Antibody Fv design against a Burkholderiales surface-adhesin protein E-like domain

The target was a surface-adhesin protein E-like domain-containing protein from Burkholderiales: MKRLILPLVLICLSATASAQWTPVIVDEMVITYIDRNTLRGPRDKSGLVRMWWLMDYQLVQIADERGYFSRLHHSEFDCKGQRMRLLSVALLSEHMGLGEVVFEDPVPRKWTPVQDQSFQDALRDIACINY

The starting Fv, numbered sequentially along each chain, was: VH: DVQLQESGPSLVKPSQTLSLTCSVTGDSITSRGWSWIRKFPGNRLEYMGFVLIGGTIYYNPSLKSRISITRDTSKNQYYLDLNSVTTEDTATYYCANFKFDYWGQGTLVTVSA VL: DIVLTQSPATLSVTPGNSVSLSCRASQSVLDFLHWYQQKSHESPRLLIKYANELESGIPSRFSGSGSGTDFTLSINSVETEDFGMYFCQQVLYVPWTFGGGTKLEIK

Structure prediction before any mutation:
């Protein structure tokens, strides 16, 4: 197996190392945190806000026979429309975005609709609270 | 089935630490999340905090510097410590599971000189 | 913090009649709202979870409706054991918060 993940790991770890994680939504198995600094987002009239957010699991999760405890997201939300997209995702072997990168995808995904009364709708409301 | 029982002092002096125990029977304390809730005179309920299955703790920010929640899996118990109490902490204290379908009977704690 | 406003503060009803209790949230909590009954000297009893799901063991005369910011607990044909306090609680955003309660009393 090749060791080619260091550059991508540094990008994700840089975000987690500087984040001030605030819990917002809690399930019995997972806590969702946001980076309070990303709530300020880019100040423009596009109505698009970017936010780092983290899911921290109580029990180990498995991806391709590898364990992880946290899932780090960078997402973009359309505060004028009802849509969002994933910009990057990483799975981390330890809680709170720490440890080794188990998996990462730095490639932005296409926009998807946000359904009413969904978890994504609640997350969009958080990201767009100051819009 | 699952049963919860609060225990601890009914009278605490100001500036002391209020310490309560919730004893759980009918399930392992690590199989669920657990909460502390209190009810003030005048029927105001306040959610105090939880401990989740994996041990993660949450405290209501209104209590963050004064509250501690811990658990002891060998005794199947979890605990509340509330530091530096004042008369405004007089309340009935409840333990409950994370889903709120099981509650203890409640214990009245009076903070008085 | 999410503020939940319950109305009316007190509701007097003759047994056999039906009532509705209101809970309004300061911002949308989706359907993440629970209803509780608390009688004197008892712990709270979960009645309705997630706005409209009847808890196991609760009589079918209880029902819940609403989403977002406006929620209603309905009791069809109130019975004498139904008198007491009723609270709503939002469980979407931490810290979770309760309403101030509605007292249901005999008319």
């Amino acid at each position: 197996m090749k060791r080619l993940i260091l550059p991508l790991v540094l990008i994700c770890l840089s975000a987690t190392a500087s984040a001030q994680w605030t819990p917002v939504i809690v399930d019995e198995m997972v806590i969702t945190y946001i980076d309070r600094n990303t709530l300020r987002g880019p100040r423009d009239k596009s109505g698009l806000v970017r936010m780092w957010w983290l899911m921290d699991y109580q029990l180990v999760q498995i991806a391709d026979e590898r364990g992880y405890f946290s899932r780090l997201h960078h997402s973009e939300f359309d505060c004028k429309g009802q849509r969002m997209r994933l910009l990057s995702v990483a799975l981390l072997s330890e809680h709170m975005g720490l440890g080794e990168v188990v998996f990462e995808d730095p490639v932005p995904r296409k926009w998807t609709p946000v359904q009413d009364q969904s978890f994504q709708d609640a997350l969009r409301d958080i990201a767009c609270i100051n819009y | 089935d699952v049963q919860l029982q609060e225990s601890g002092p009914s009278l605490v002096k100001p500036s002391q630490t209020l310490s309560l125990t919730c004893s759980v029977t009918g399930d392992s304390i690590t199989s669920r999340g657990w909460s502390w809730i209190r009810k003030f005179p005048g029927n105001r309920l306040e959610y105090m905090g939880f401990v989740l299955i994996g041990g993660t703790i949450y405290y209501n920010p209104s209590l963050k510097s004064r509250i501690s929640i811990t658990r002891d899996t060998s005794k199947n118990q979890y605990y509340l410590d509330l530091n530096s109490v004042t008369t405004e902490d007089t309340a009935t204290y409840y333990c409950a599971n994370f889903k709120f379908d099981y509650w203890g009977q409640g214990t009245l704690v009076t903070v008085s000189a | 913090d999410i503020v939940l406003t319950q109305s009316p503060a007190t509701l007097s009803v003759t047994p056999g009649n039906s009532v509705s209790l209101s809970c309004r949230a300061s911002q949308s909590v989706l359907d993440f709202l629970h209803w509780y009954q608390q009688k004197s000297h008892e712990s709270p009893r979960l009645l309705i979870k997630y706005a409209n799901e009847l808890e196991s063991g609760i009589p079918s005369r209880f029902s819940g409706s609403g989403s977002g910011t406006d929620f209603t607990l309905s009791i069809n044909s109130v019975e004498t054991e139904d008198f007491g306090m009723y609270f709503c609680q939002q469980v979407l955003y931490v810290p979770w918060t309760f309403g101030g309660g509605t007292k249901l009393e005999i008319k």

All structures and effects on binding described here were predicted by computer, and none was measured.

The first trial, heavy Phe98→Trp, was predicted to be neutral. In CDR-H3, both rings lay against target Val26, Asp27 and Glu28. The site apparently had room for the larger indole but offered it no new partner, and Phe98 stayed.

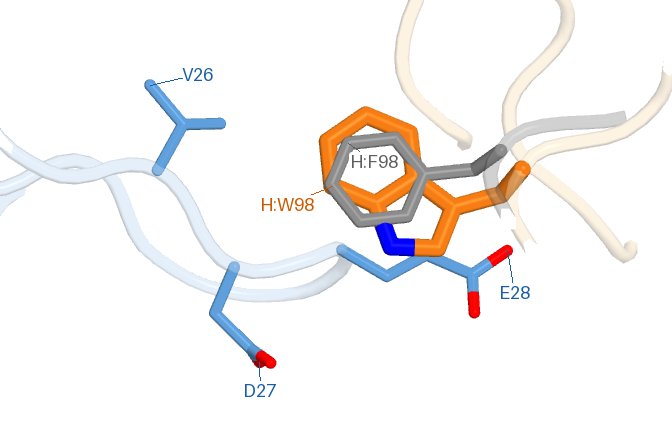
Heavy Phe98→Trp beside target Val26, Asp27 and Glu28, with the old side chain gray, the new one orange and target residues blue. Each close-up shows one of several predicted models, with close polar atoms joined by dashes; the text counts only contacts that most of the models share.

Heavy Leu52→His + Gly54→His scored far below the working design, which was still the starting Fv. In CDR-H2, Leu52 had rested on target Glu28, Ile31 and Gln58, and the Gly54 backbone had hydrogen-bonded to Gln58. The variant could not be placed reliably on the target. Two polar rings may have crowded this close-fitting loop, though neither could be blamed individually.

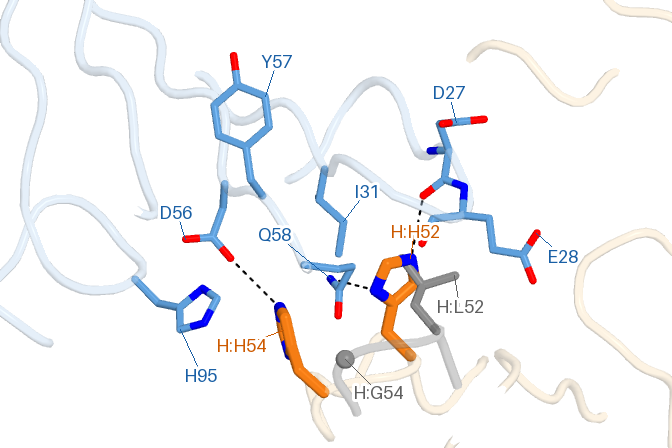
Heavy Leu52→His + Gly54→His with surrounding target residues, including Glu28, Ile31 and Gln58.

The pair heavy Ile53→Trp + Phe98→Leu was expected to hurt and was not kept. Ile53 had contacted target Glu28, whereas Trp53 hydrogen-bonded to its backbone and reached Met29, Gln58 and Leu59. Light Tyr93 also gained a hydrogen bond to the target Ala122 backbone. Leu98, however, held only Glu28, giving up Val26 and Asp27. That loss may have outweighed the gains, but the replacements were not separated.

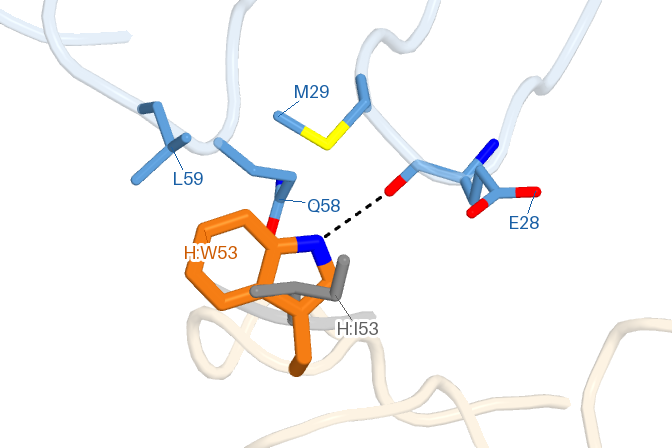
Heavy Ile53→Trp with target Glu28, Met29, Gln58 and Leu59.

Heavy Phe98→Arg was predicted to be strongly deleterious, and no credible complex was obtained. Arginine might seem a natural partner for target Asp27 and Glu28, but its flexible, charged side chain probably could not replace the flat ring that had also covered Val26.

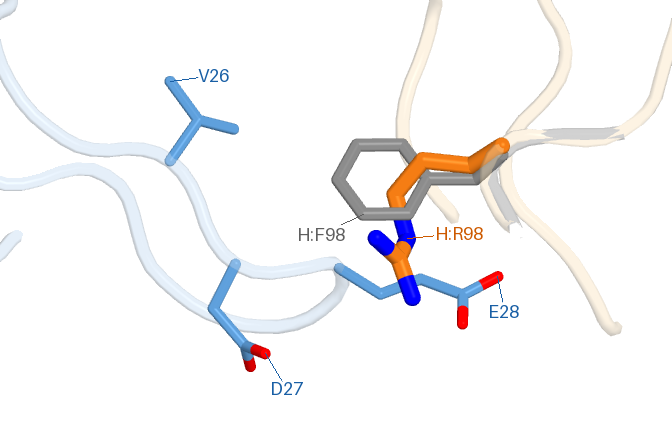
Heavy Phe98→Arg overlaid on the earlier design's pose, with target Val26, Asp27 and Glu28.

With heavy Arg32→Tyr, the design scored about the same and was left as it was. Both side chains at this CDR-H1 position only grazed target Glu28, which suggested that the positive charge had contributed little.

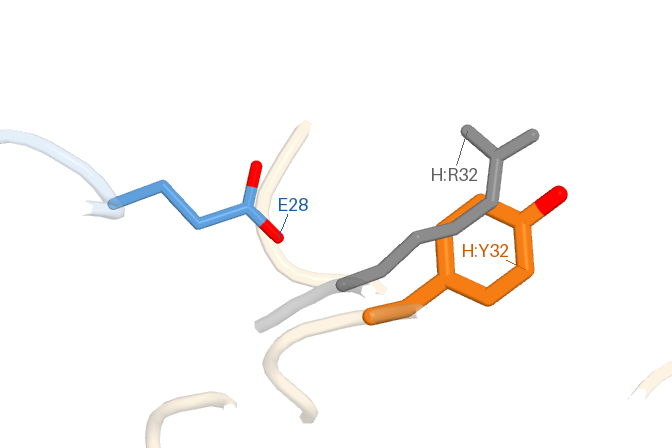
Heavy Arg32→Tyr near target Glu28.

Light Leu92→Ser was expected to hurt badly. Leu92, in CDR-L3, had made a hydrophobic contact with target Ile25, and with serine the binding position became uncertain. A small hydroxyl side chain presumably left that nonpolar surface uncovered.

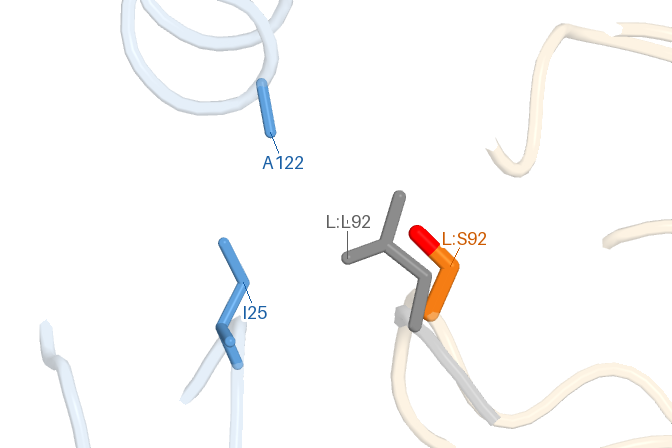
Light Leu92→Ser overlaid on the earlier design's pose, with target Ile25 and Ala122.

Light Tyr93→Arg + Val94→Arg scored far below the working design and gave no dependable binding position. Tyr93 had lain against target Ile25 and Ile126. Val94 had contacted Pro23, Val24 and Val26 while hydrogen-bonding to Val24, backbone to backbone. Two positive charges were probably a poor match for this hydrophobic patch, although their separate effects were unknown.

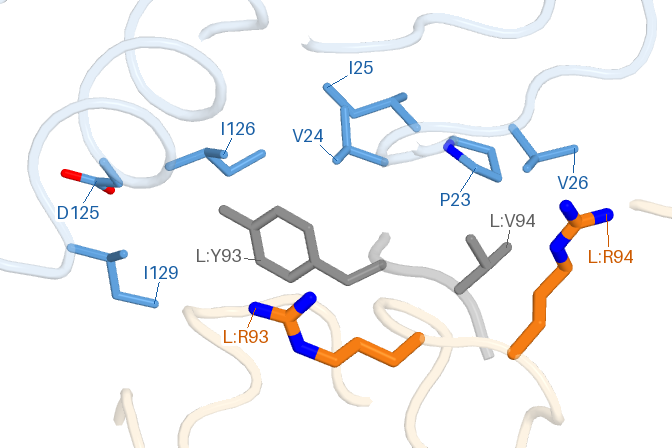
Light Tyr93→Arg + Val94→Arg with target residues including Pro23, Val24, Ile25, Val26 and Ile126.

Light Asp31→Asn was predicted to be beneficial and entered the working design. In CDR-L1, Asp31 had made no lasting contact, while Asn31 brushed target Gln117. Light Tyr93 also gained a hydrogen bond to the target Ala122 backbone. Removing a negative charge may have eased the approach to a region bearing target Asp121 and Asp125.

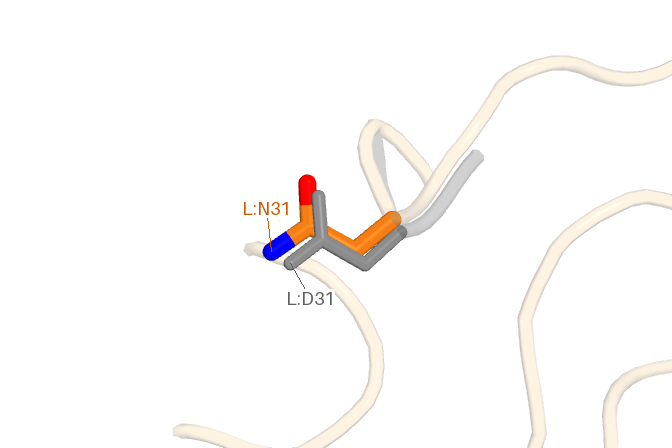
Light Asp31→Asn, with no target residue close enough to be drawn.

Next door, light Phe32→Ser scored above the updated working design and was also carried forward. Neither side chain touched the target consistently, so the contacts did not explain the gain.

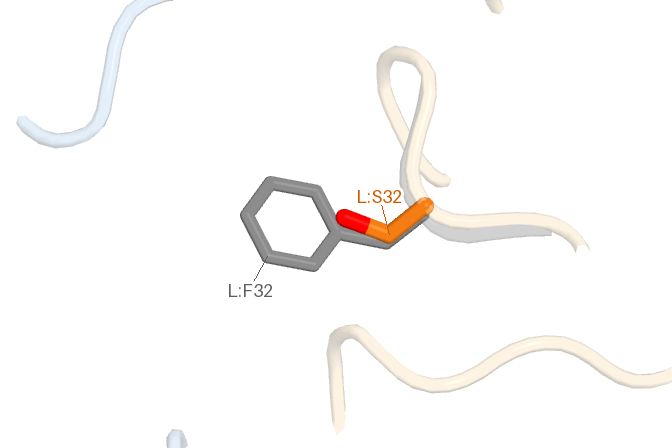
Light Phe32→Ser, with no target residue near enough to appear.

Heavy Thr56→Phe + Phe98→Tyr was predicted to be strongly deleterious. Phe56 kept the CDR-H2 contact with target Ile31 but, lacking a hydroxyl, lost threonine's hydrogen bond to Gln58. Tyr98 retained Asp27 and Glu28 but not Val26, and heavy Phe50 came away from Ile31. The pair thus cost both polar and hydrophobic contacts, and either replacement could have been responsible.

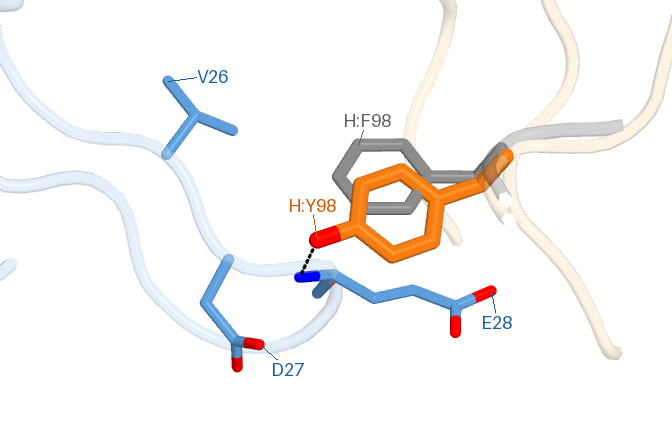
Heavy Phe98→Tyr with target Val26, Asp27 and Glu28.

Heavy Gly33→Thr was expected to hurt. The backbone of this CDR-H1 glycine had hydrogen-bonded to target Glu28, which threonine only skimmed. Heavy Phe50 also lost target Ile31, and heavy Leu52 lost Glu28. The added side chain probably prevented a close approach and disturbed the neighboring loop, so glycine stayed.

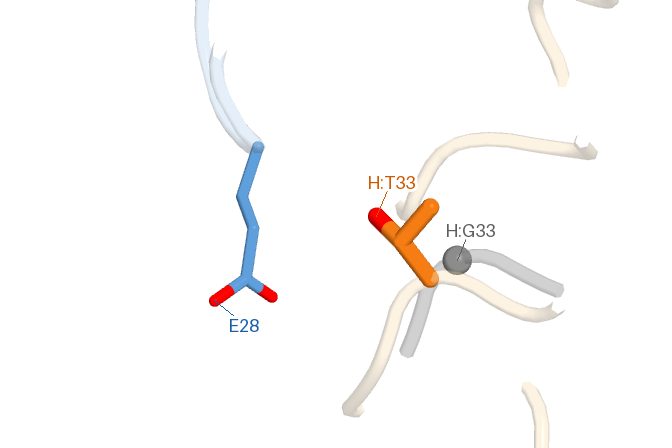
Heavy Gly33→Thr beside target Glu28.

Heavy Ile57→Thr + light Trp96→Tyr was expected to help, and both replacements joined the working design. Heavy position 57 had no stable target contact before or after, and either ring at light position 96 only just reached target Val26. The changes came elsewhere: heavy Lys99 formed a salt bridge with target Glu28, heavy Leu52 reached Val26, and light Leu30 reached Asp121, while light Leu92 left Ile25. The Fv seemed to have settled differently, though neither replacement could be credited alone.

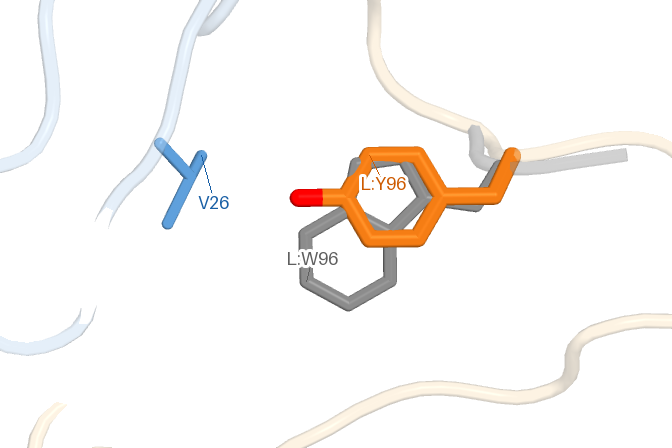
Light Trp96→Tyr near target Val26.

Heavy Leu52→Pro scored below this working design. Proline kept target Glu28 and Gln58 but lost the hydrophobic Val26 and Ile31. Heavy Thr56 lost its hold on Ile31 and Gln58, and the heavy Lys99 salt bridge broke. In exchange, heavy Phe50 reached target Asp27, and heavy Ile53 gained Met29 and a backbone hydrogen bond with Glu28. The short, rigid residue appeared to rearrange CDR-H2 at a net cost.

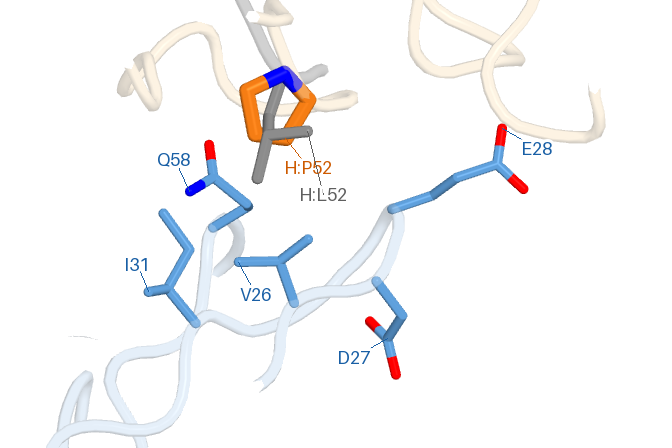
Heavy Leu52→Pro with target Val26, Asp27, Glu28, Ile31 and Gln58.

Light Leu92→Val was predicted to be strongly deleterious. Leu92 by now rested on target Ala122, whereas valine made only glancing contact with Val24, Ile25 and Ala122. Light Leu30 lost target Asp121, light Tyr93 lost its hydrogen bond to Ala122, and heavy Ile53 slid from Glu28 to Met29, Gln58 and Leu59. Together with the serine result, this suggested that leucine's length mattered and that hydrophobicity alone was not enough.

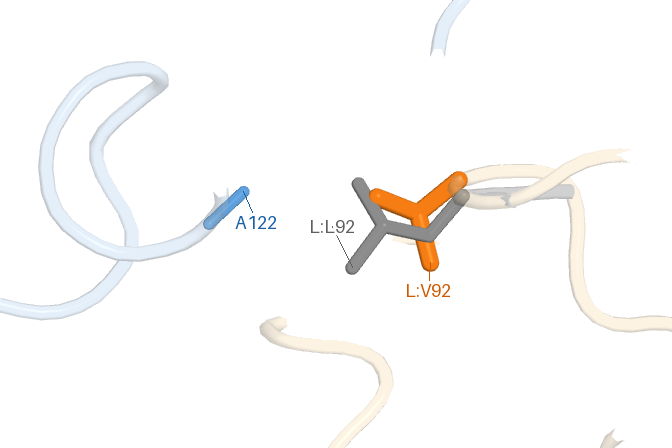
Light Leu92→Val beside target Ala122.

The combination heavy Gly33→Pro + Phe98→Arg was expected to hurt. Proline, which has no backbone NH, touched target Glu28 but lost glycine's hydrogen bond to it. Arg98 this time formed a salt bridge with Glu28 and contacted Asp27, but left Val26. Heavy Leu52 and Ile53 both lost Glu28, and heavy Thr56 lost Ile31. The new ion pair apparently did not repay these losses.

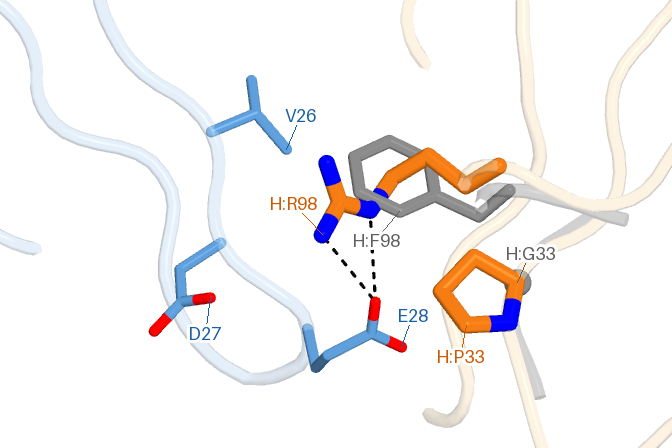
Heavy Gly33→Pro + Phe98→Arg with target Val26, Asp27 and Glu28.

Heavy Gly54→Ser + light Tyr93→Glu scored far below the working design. Ser54 kept the backbone hydrogen bond to target Gln58 and added side-chain bonding and packing there. Glu93 retained target Ile126 but lost Ile25 and Ala122, including the hydrogen bond. Heavy Leu52 also left Val26, heavy Ile53 shifted from Glu28 toward Met29, Gln58 and Leu59, and the heavy Lys99 salt bridge disappeared. A carboxylate on a hydrophobic patch near target Asp125 was the likelier cause, but it was not tested alone.

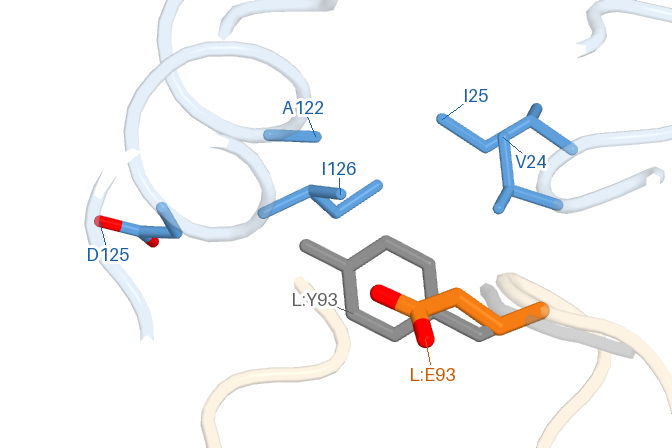
Light Tyr93→Glu with target Val24, Ile25, Ala122, Asp125 and Ile126.

The best design carried heavy Ile57→Thr + light Asp31→Asn + light Phe32→Ser + light Trp96→Tyr. It scored far above the starting Fv, and its interface was predicted with confidence: VH: DVQLQESGPSLVKPSQTLSLTCSVTGDSITSRGWSWIRKFPGNRLEYMGFVLIGGTTYYNPSLKSRISITRDTSKNQYYLDLNSVTTEDTATYYCANFKFDYWGQGTLVTVSA VL: DIVLTQSPATLSVTPGNSVSLSCRASQSVLNSLHWYQQKSHESPRLLIKYANELESGIPSRFSGSGSGTDFTLSINSVETEDFGMYFCQQVLYVPYTFGGGTKLEIK

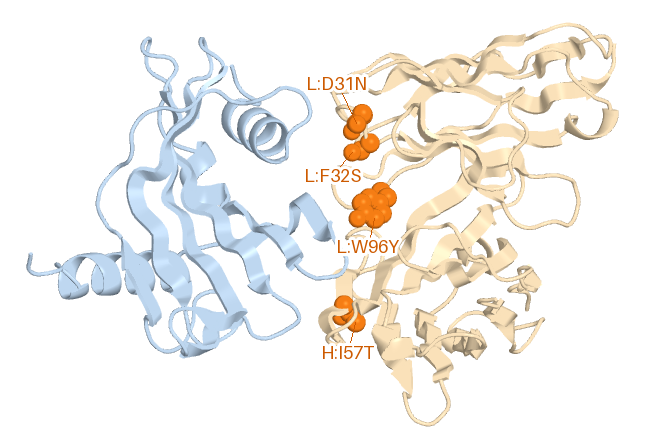
The whole final complex, with the target pale blue, the binder pale orange and side chains that differ from the start as orange spheres.

Overall, the predictions favored a binder that covered the target's hydrophobic Pro23–Val26 strand and Ile31, with polar partners for Glu28 and Gln58. On the heavy chain, this meant Phe50 and Leu52 over target Val26 and Ile31, Tyr58 on Pro23, and Phe or Trp at position 98 across Val26 to Glu28. Target Glu28 was best served by the heavy Gly33 backbone and the heavy Lys99 salt bridge. Target Gln58 took hydrogen bonds from the heavy Gly54 and Gly55 backbones and from Thr56.

On the light chain, the predictions favored Leu92 against target Ala122, an aromatic Tyr93 spanning Ile25, Ala122 and Ile126, and a small hydrophobic Val94 pairing its backbone with Val24. Light Leu30 covered target Gln117, Asp121 and Ala122, and the backbone of an uncharged light Asn31 hydrogen-bonded to Gln117.

The predictions argued against shortening light Leu92, replacing heavy Gly33 with a larger residue, putting proline at heavy 52, or placing charges at heavy 98 and, on the evidence of paired replacements, light 93 and 94. Every predicted gain came from keeping the main contacts and changing residues beside them that had little or no direct contact with the target.